# Notes on a three-helix minibinder for a DinB family protein

The target is a bacterial DinB family protein, and the binder is a 63-residue minibinder with three helices. The chemical problem is a mixed surface. Target residues Leu4, Leu8, Leu12 and Ile131 offer greasy contact, while Glu110, Asp128, Arg15 and Arg74 bring charge, and His136 and His139 add polar rings. A binder has to cover the first group without mishandling the others.

Both the structures and the outcomes below come from computation; nothing here has been measured at the bench. Each round starts from the best design so far, and its replacements are carried forward only if the model ranks the result higher.

Target sequence: MNDLNSTLSSTLTDRYTSNAARIRELAAPLTNSQFWQKPFPFGNSFGHLVLHLTGNLNYYIGTQIANTGYVRDRPKEFNDPNPPSKEEALKRFDDAVAMVLKTIRAQSPEDWSKQYSGVGATAENRLDMVIQCAAHMQHHIGQMIYLVYELQRQKNA

Starting binder sequence: GSIFSEEEEEEIREFLEEILEIVEELLEEFDDEDDEDYQALAIVRERIKAGLENPDAIEEFLD

Predicted starting complex, target first:
Amino acid sequence: MNDLNSTLSSTLTDRYTSNAARIRELAAPLTNSQFWQKPFPFGNSFGHLVLHLTGNLNYYIGTQIANTGYVRDRPKEFNDPNPPSKEEALKRFDDAVAMVLKTIRAQSPEDWSKQYSGVGATAENRLDMVIQCAAHMQHHIGQMIYLVYELQRQKNA
Amino acid sequence: GSIFSEEEEEEIREFLEEILEIVEELLEEFDDEDDEDYQALAIVRERIKAGLENPDAIEEFLD
Repeated sequence: MNDLNSTLSSTLTDRYTSNAARIRELAAPLTNSQFWQKPFPFGNSFGHLVLHLTGNLNYYIGTQIANTGYVRDRPKEFNDPNPPSKEEALKRFDDAVAMVLKTIRAQSPEDWSKQYSGVGATAENRLDMVIQCAAHMQHHIGQMIYLVYELQRQKNA
Repeated sequence: GSIFSEEEEEEIREFLEEILEIVEELLEEFDDEDDEDYQALAIVRERIKAGLENPDAIEEFLD
């Protein structure tokens, strides 16, 4: 494995680690009630975004690249009337990120170029998919930032 | 305007720019553009470039 392939793996590892740390930081001040609250008349709660990211990573990387056998229930990511605790949701998320990091470390240069055919994705190969999942996490972090700001505003009102 | 913070949009761009530089250096190491590994990496290059020009193009298909 050459220096550039190691740099690629390191860069991806750093991005996922940073994204996960940011989500934990944003979640830390929220009570369990706030974690599941939908503070806007549109969009999702913080907690449902955590479940969504967990299902997304476990499916597109776990099932489709790492062969974990995870079976995704996408509707429950957004519509479970009895969601888990904040603590349990974040644990599931951390486990998904740990699986992603292990998967990144296991890819040879040849593995990165393998064709990807996961349902619902337009990614052409494994590297494409892993990059898109990282960007997808960053996208939802942006939404989480606004959720935390609004939850704090409502608490102080 | 986007509903995302300017900081998060900038972080996405920085990530994509970092990966693009690595991918372009990897592509330079191939002798043969018909190599399947070259072609796989070239697809990634073009996807990244498209995302830098239109971030929404990356986000639409992962829900």

## Round 1: positions 26, 43 and 44

Three replacements go in together: leucine 26 to glutamate, isoleucine 43 to leucine, and valine 44 to methionine. In the starting binder, Leu26 on helix 1 rests against the target's Leu4. On helix 2, Ile43 touches Glu124, and Val44 covers Leu127 and Asp128.

Given these three changes, the variant is expected to fall far short of the starting design in binding the target, so the start stands. The model finds no reliable placement for the new side chains. A charge facing greasy Leu4 is a plausible cost, but the round cannot separate the three.

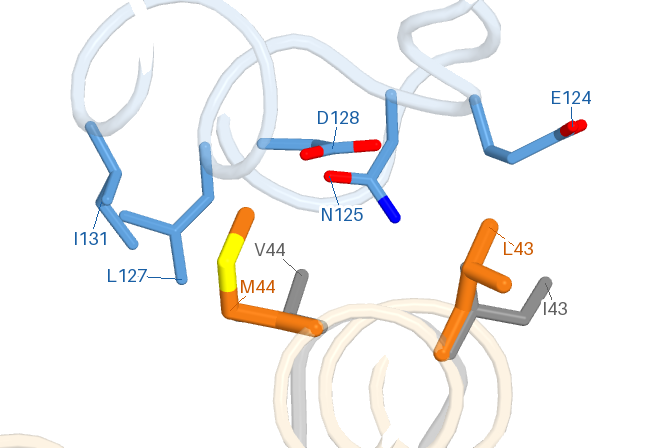
Binder replacements valine 44 to methionine and isoleucine 43 to leucine, laid onto the earlier design's pose, with old side chains gray, new ones orange, and target residues including Leu127 and Asp128 blue. These views use one predicted model apiece and draw its polar contacts as dashes; the description keeps to bonds found in a majority of the models.

## Round 2: position 62

Leucine 62 to isoleucine is the only replacement. Leu62, in the binder's C-terminal loop, packs against target residues Met129, Gln132 and His136, and its backbone hydrogen-bonds to Asn56.

When this change is modeled, the complex with the target is essentially unaffected, and leucine stays. Ile62 keeps Gln132 and His136, picks up Cys133, and loses Met129 and the Asn56 bond. Meanwhile Asp63 gains a backbone hydrogen bond to Arg72. The two side chains are alike in size and greasiness, which probably explains the tie.

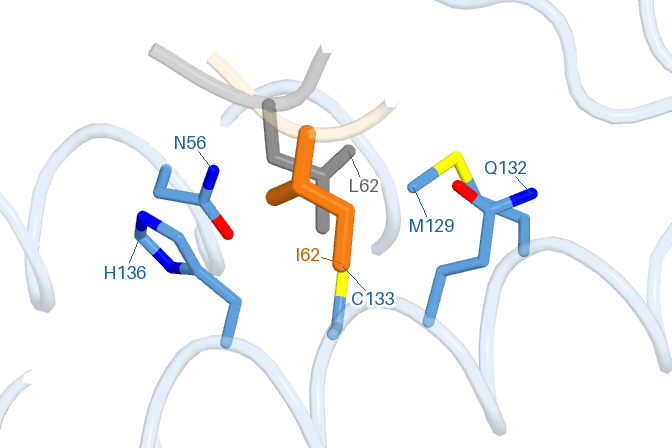
Binder replacement leucine 62 to isoleucine, near target residues Asn56, Met129, Gln132, Cys133 and His136.

## Round 3: positions 11, 19 and 40

Here glutamate 11 becomes leucine, isoleucine 19 becomes serine, and alanine 40 becomes phenylalanine. Glu11 sits only lightly against the target's Arg15 and Gln138. Ile19 is well set against Thr11, Leu12 and Ile131. Ala40, on helix 2, touches Ser113 and makes a backbone hydrogen bond to Asn125.

Grafting the trio onto the best design so far is predicted to loosen its grip on the target, so none is kept. The new contacts cannot be read with confidence. Serine is a polar stand-in for a greasy residue beside Leu12 and Ile131, which may contribute, though the three effects remain tangled.

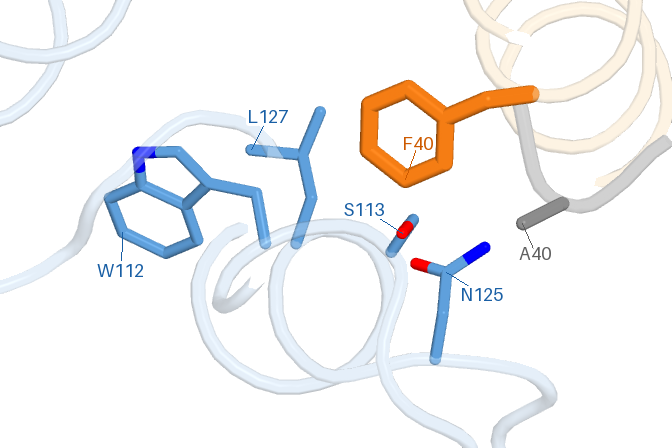
Binder replacement alanine 40 to phenylalanine, near target residues Trp112, Ser113, Asn125 and Leu127.

## Round 4: position 37

Aspartate 37 to methionine is tested alone. Asp37, on helix 2, hydrogen-bonds to the target's Ser113 but also lies close to Glu110, another negative charge.

The model suggests that this replacement leaves affinity for the target higher than before, and Met37 joins the best design so far. It now packs on Leu4, Pro109 and Trp112. Elsewhere, Glu11 gains a hydrogen bond to Gln138, and Leu26 reaches Leu8. Removing the repulsion with Glu110 is the likely reason.

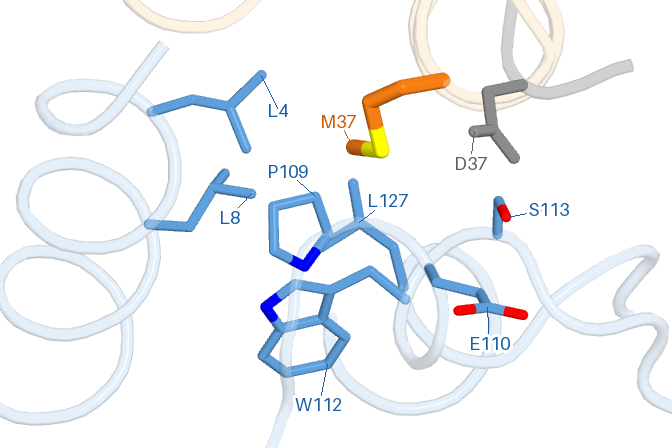
Binder replacement aspartate 37 to methionine, near target residues Leu4, Pro109, Glu110, Trp112 and Ser113.

## Round 5: positions 22 and 59

Two trims are made: isoleucine 22 to valine and glutamate 59 to aspartate. Ile22, on helix 1, packs on the target's Thr11. Glu59, on helix 3, lies against His139.

Given this pair, the variant is expected to do about as well as the best design so far in binding the target, which therefore stays unchanged. Val22 rests on Thr7 instead of Thr11, and Asp59 only grazes His139. Both replacements preserve the character of the original residue, so a small effect is unsurprising.

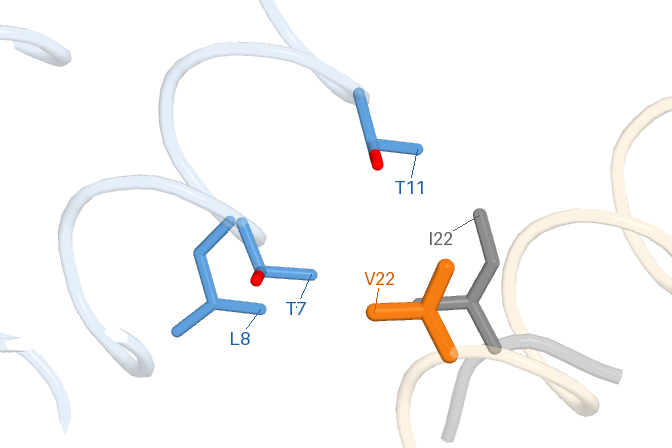
Binder replacement isoleucine 22 to valine, near target residues Thr7, Leu8 and Thr11.

## Round 6: positions 36, 40 and 62

Glutamate 36 goes to asparagine, alanine 40 to histidine, and leucine 62 to tyrosine. Glu36 is only marginally near the target's Ser113. Ala40 packs on Ser113 and holds its backbone hydrogen bond to Asn125. Leu62 packs on Gln132 and His136, with backbone hydrogen bonds to Asn56 and His136.

When the three are modeled together, the complex with the target is strongly destabilized, and all are dropped. No trustworthy contacts emerge for the new residues. Histidine and tyrosine are both bulkier than what they replace, so crowding is possible, but no single change can be blamed.

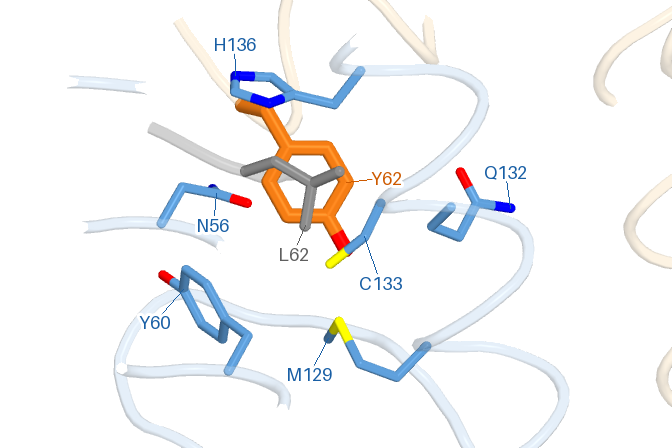
Binder replacement leucine 62 to tyrosine, near target residues Asn56, Tyr60, Met129, Gln132, Cys133 and His136.

## Round 7: positions 7 and 44

Glutamate 7 to proline is paired with valine 44 to tyrosine. Glu7, on helix 1, packs on the target's Ile145, while Val44 covers Leu127 and Asp128.

Grafting both onto the best design so far is predicted to loosen its grip on the target severely, and neither is kept. The model commits to no pose for either residue. Proline fits poorly within a helix and tyrosine is much larger than valine; either could be at fault.

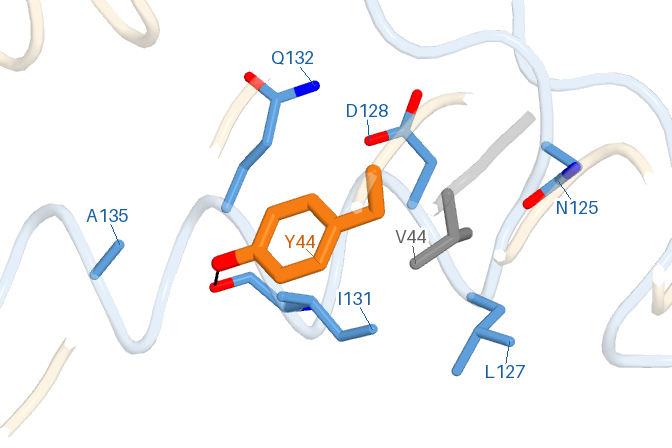
Binder replacement valine 44 to tyrosine, near target residues Leu127, Asp128, Ile131 and Gln132.

## Round 8: positions 59 and 61

Glutamate 59 to leucine comes with phenylalanine 61 to glycine. Glu59 lies against the target's His139. Phe61, in the C-terminal loop, packs on Thr122 and Gln132.

The model suggests that this pair leaves affinity for the target much higher than before, and both replacements are carried forward. Leu59 now packs on His136 as well as His139, while Gly61 just brushes Tyr60 and Gly120. An uncharged, greasy residue may suit the face of the two histidines better, but the round does not show how much of the gain belongs to either change.

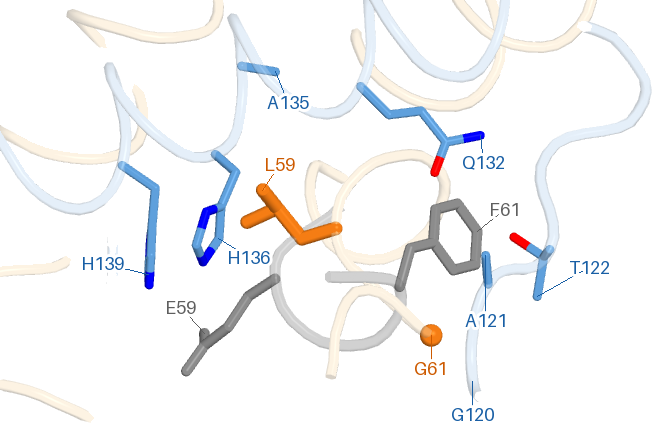
Binder replacements phenylalanine 61 to glycine and glutamate 59 to leucine, near target residues Thr122, Gln132, His136 and His139.

## Round 9: position 3

Isoleucine 3 to leucine is made alone. Ile3, in the N-terminal loop, packs on the target's Tyr146.

Given this replacement, the variant is expected to fall short of the best design so far in binding the target, and isoleucine stays. Leu3 moves to His139, packing there and forming a backbone hydrogen bond. Phe4 gains Gln138 and His139 but leaves Phe40 and Tyr146; Glu7 also leaves Tyr146, and Glu11 forms a salt bridge with Arg15. These contacts do not explain the lower ranking.

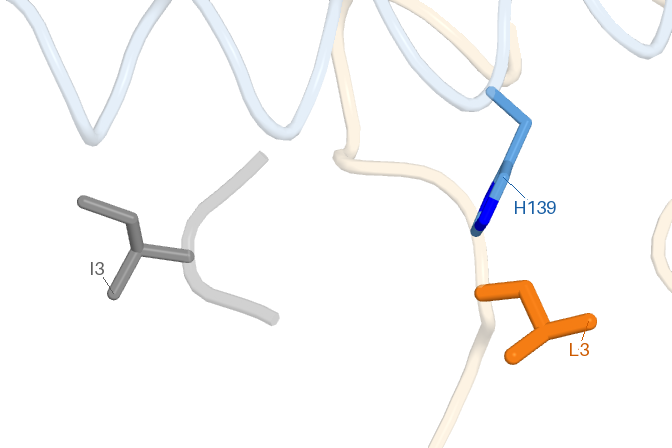
Binder replacement isoleucine 3 to leucine, the old binder laid onto the new pose, near target residue His139.

## Round 10: position 41

Leucine 41 to phenylalanine is the sole replacement. Leu41, on helix 2, makes only slight contact with the target's Leu4 and Leu127.

When this change is modeled, the complex with the target is stabilized, and Phe41 enters the best design so far. It packs on Pro109, Trp112 and Leu127. At the N-terminus, Ile3 and Phe4 now meet His139, while contacts with Phe40 and Tyr146 are lost. The larger aromatic ring probably fills space that leucine leaves underused.

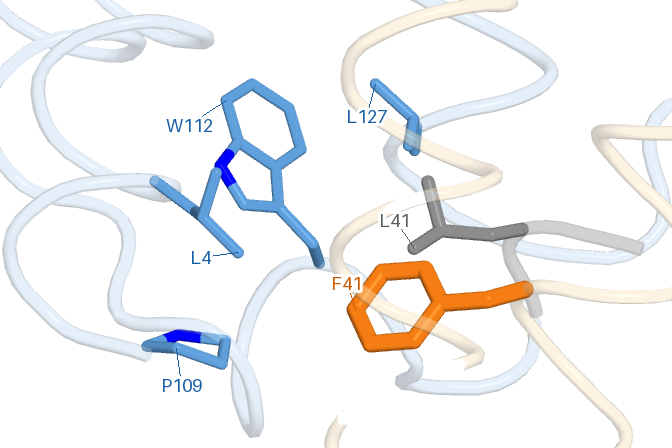
Binder replacement leucine 41 to phenylalanine, near target residues Leu4, Pro109, Trp112 and Leu127.

## Round 11: positions 3, 7 and 12

Isoleucine 3 becomes threonine, glutamate 7 becomes glutamine, and isoleucine 12 becomes serine. Ile3 packs on the target's His139 and hydrogen-bonds to it through its backbone. Glu7 is barely near Ile145, and Ile12 packs on Ala135 and Gln138.

Grafting these onto the best design so far is predicted to leave its grip on the target about the same, so they are not adopted. Thr3 and Gln7 hold no steady contact, and Ser12 only skims Gln138. Glu8 gives up Gln138 for a salt bridge with Arg22. Gains of this kind may offset the lost packing.

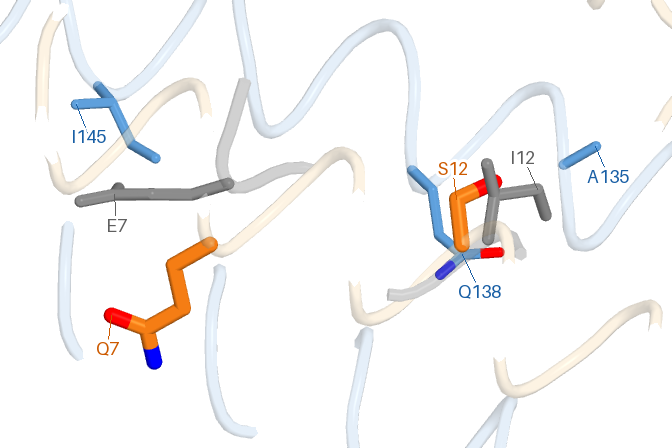
Binder replacements isoleucine 12 to serine and glutamate 7 to glutamine, near target residues Ala135, Gln138 and Ile145.

## Round 12: positions 11, 60 and 63

The set is glutamate 11 to leucine, glutamate 60 to leucine, and aspartate 63 to glutamate. Glu11 has a salt bridge with the target's Arg15. Glu60 makes a backbone hydrogen bond to Thr122. Asp63 pairs with Arg74 and hydrogen-bonds to Arg72 through its backbone.

The model suggests that the set leaves affinity for the target roughly where it was, and the best design so far is retained. Leu11 loses the salt bridge, Leu60 adds packing on Thr122, and Glu63 keeps its pairing with Arg74. A new salt bridge from Glu7 to Arg22 may compensate for the one lost.

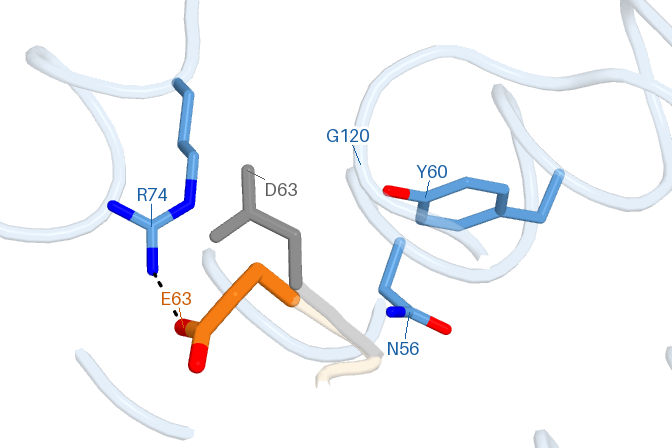
Binder replacement aspartate 63 to glutamate, near target residues Asn56, Tyr60, Arg74 and Gly120.

## Round 13: position 62

Leucine 62 to valine is tried by itself. Leu62 currently packs on the target's Tyr60, Gln132 and His136.

Given this replacement, the variant is expected to roughly equal the best design so far in binding the target, and leucine remains. Val62 gives up Tyr60 but touches Met129 and Cys133 while keeping Gln132 and His136. As with isoleucine, a modest greasy side chain seems to be enough.

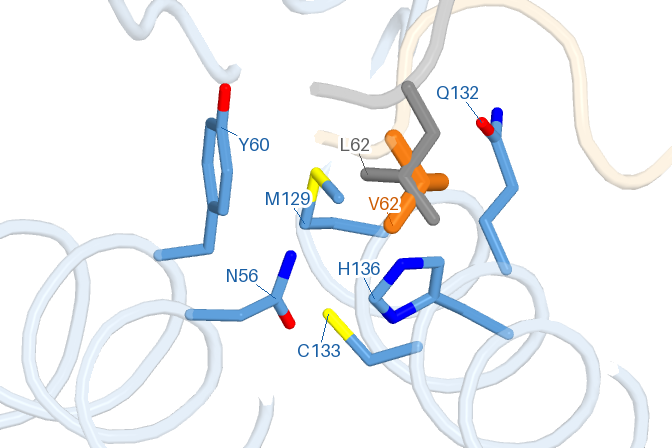
Binder replacement leucine 62 to valine, near target residues Tyr60, Met129, Gln132, Cys133 and His136.

## Round 14: positions 29 and 41

Glutamate 29 to arginine is joined by phenylalanine 41 to tryptophan. Glu29, on helix 1, packs on the target's Met1 and Leu4. Phe41 packs on Pro109, Trp112 and Leu127.

When the two are modeled, the complex with the target is destabilized, and both are set aside. Arg29 gains a salt bridge with Asp3 but loses Met1. Trp41 keeps all of Phe41's contacts and adds Leu8. Yet Ile19 loses Ile131, Ile22 loses Thr11, and Met37 loses Ser113. Tryptophan's extra bulk may disturb these neighbors, though arginine could share the blame.

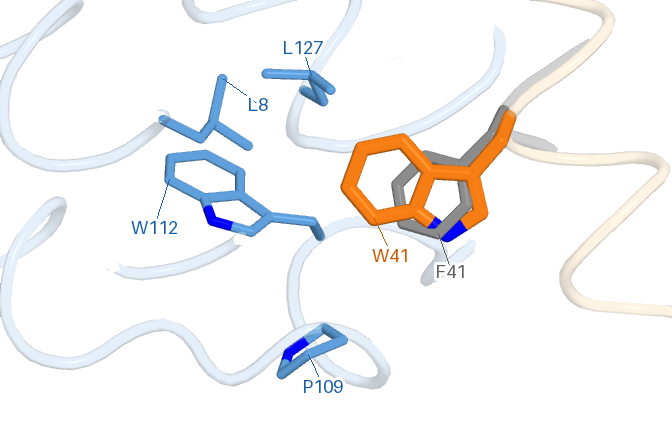
Binder replacement phenylalanine 41 to tryptophan, near target residues Leu8, Pro109, Trp112 and Leu127.

## Round 15: positions 10, 58 and 62

Glutamate 10 changes to lysine, isoleucine 58 to leucine, and leucine 62 to valine. Glu10 has no steady contact with the target. Ile58, on helix 3, packs on Ile131 and Ala135, and Leu62 on Tyr60, Gln132 and His136.

Grafting the trio onto the best design so far is predicted to improve its grip on the target, and all three are carried forward. Lys10 still makes no steady contact, Leu58 keeps only Ala135, and Val62 packs on Met129, Gln132 and His136. Phe15 and Ile19 also lose Ile131. The contacts do not account for the gain, and valine 62 alone was about neutral.

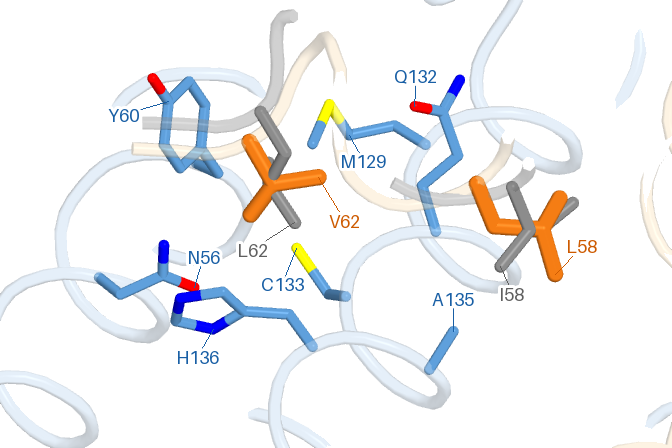
Binder replacements leucine 62 to valine and isoleucine 58 to leucine, near target residues Met129, Gln132, Ala135 and His136.

## Round 16: position 37

Methionine 37 to threonine is the one replacement. Met37 packs on the target's Pro109, Glu110 and Ser113.

The model suggests that this change leaves affinity for the target about where it was, so methionine stays. Thr37 keeps Pro109 and Ser113 but loses Glu110. Neither residue carries a charge, so neither brings back the repulsion that aspartate had with Glu110.

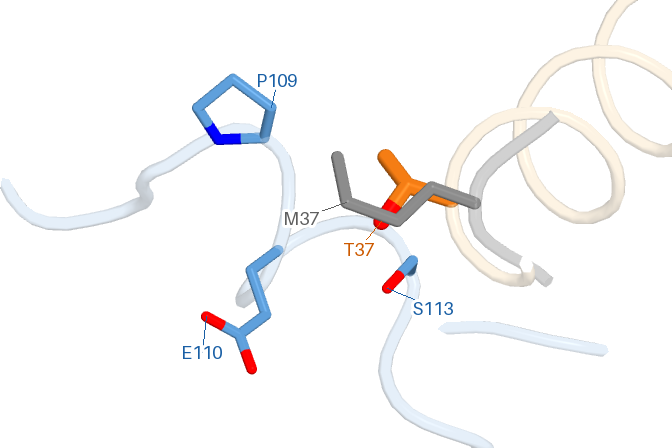
Binder replacement methionine 37 to threonine, near target residues Pro109, Glu110 and Ser113.

## Round 17: positions 3, 12 and 40

Isoleucine 3 and isoleucine 12 both become leucine, and alanine 40 becomes glycine. Ile3 packs on the target's His139, and Ile12 on Ala135 and Gln138. Ala40 touches Ser113 and keeps its backbone hydrogen bond to Asn125.

Given these three, the variant is expected to surpass the best design so far in binding the target, and it takes over that place. Leu3 makes a backbone hydrogen bond to His139, Leu12 holds the same two contacts as before, and Gly40 keeps its bond to Asn125 without touching Ser113. Phe15 gains Thr11 and Val62 gains Tyr60. The gain cannot be assigned to one change, and leucine 3 alone ranked lower in an earlier background.

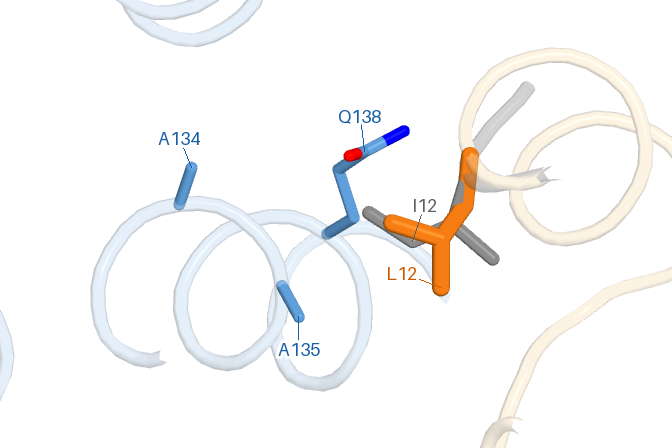
Binder replacement isoleucine 12 to leucine, near target residues Ala134, Ala135 and Gln138.

## The final design

The design from round 17 is the overall best, and it is predicted to bind far better than the start.

Final binder sequence: GSLFSEEEEKELREFLEEILEIVEELLEEFDDEDDEMYQGFAIVRERIKAGLENPDALLEGVD

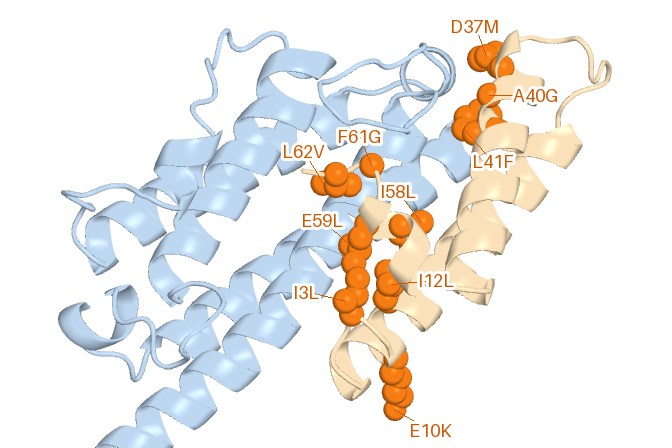
The whole final complex, with the target pale blue, the binder pale orange, and the side chains that differ from the start shown as orange spheres.

## What this target wants from a binder

The predictions favor a greasy stripe along helix 1. Phe15, Ile19, Ile22 and Leu26 cover target residues Leu4, Leu8, Thr11 and Leu12. Valine is tolerated at 22, while polar or charged residues at 19 and 26 appeared only in groups that ranked lower, so caution there is sensible but unproven.

On helix 2, the clearest lessons come from single replacements. Position 37 should avoid a negative charge near Glu110; methionine and threonine serve about equally. Position 41 favors phenylalanine against Pro109, Trp112 and Leu127, with tryptophan doubtful. Small residues look safest at 40, and valine at 44, though larger ones were tested only in company. Arg47, never changed, pairs with Asp128.

Toward the C-terminus, leucine 59 beside His136 and His139 belongs to the most favorable pair, shared with glycine 61. Position 62 accepts leucine, isoleucine or valine, while tyrosine is suspect. An acidic residue at 63 suits Arg74, and aspartate and glutamate both fit. The salt bridge from Glu11 to Arg15 looks helpful but dispensable, and the best choice at position 3 seems to depend on the rest of the design.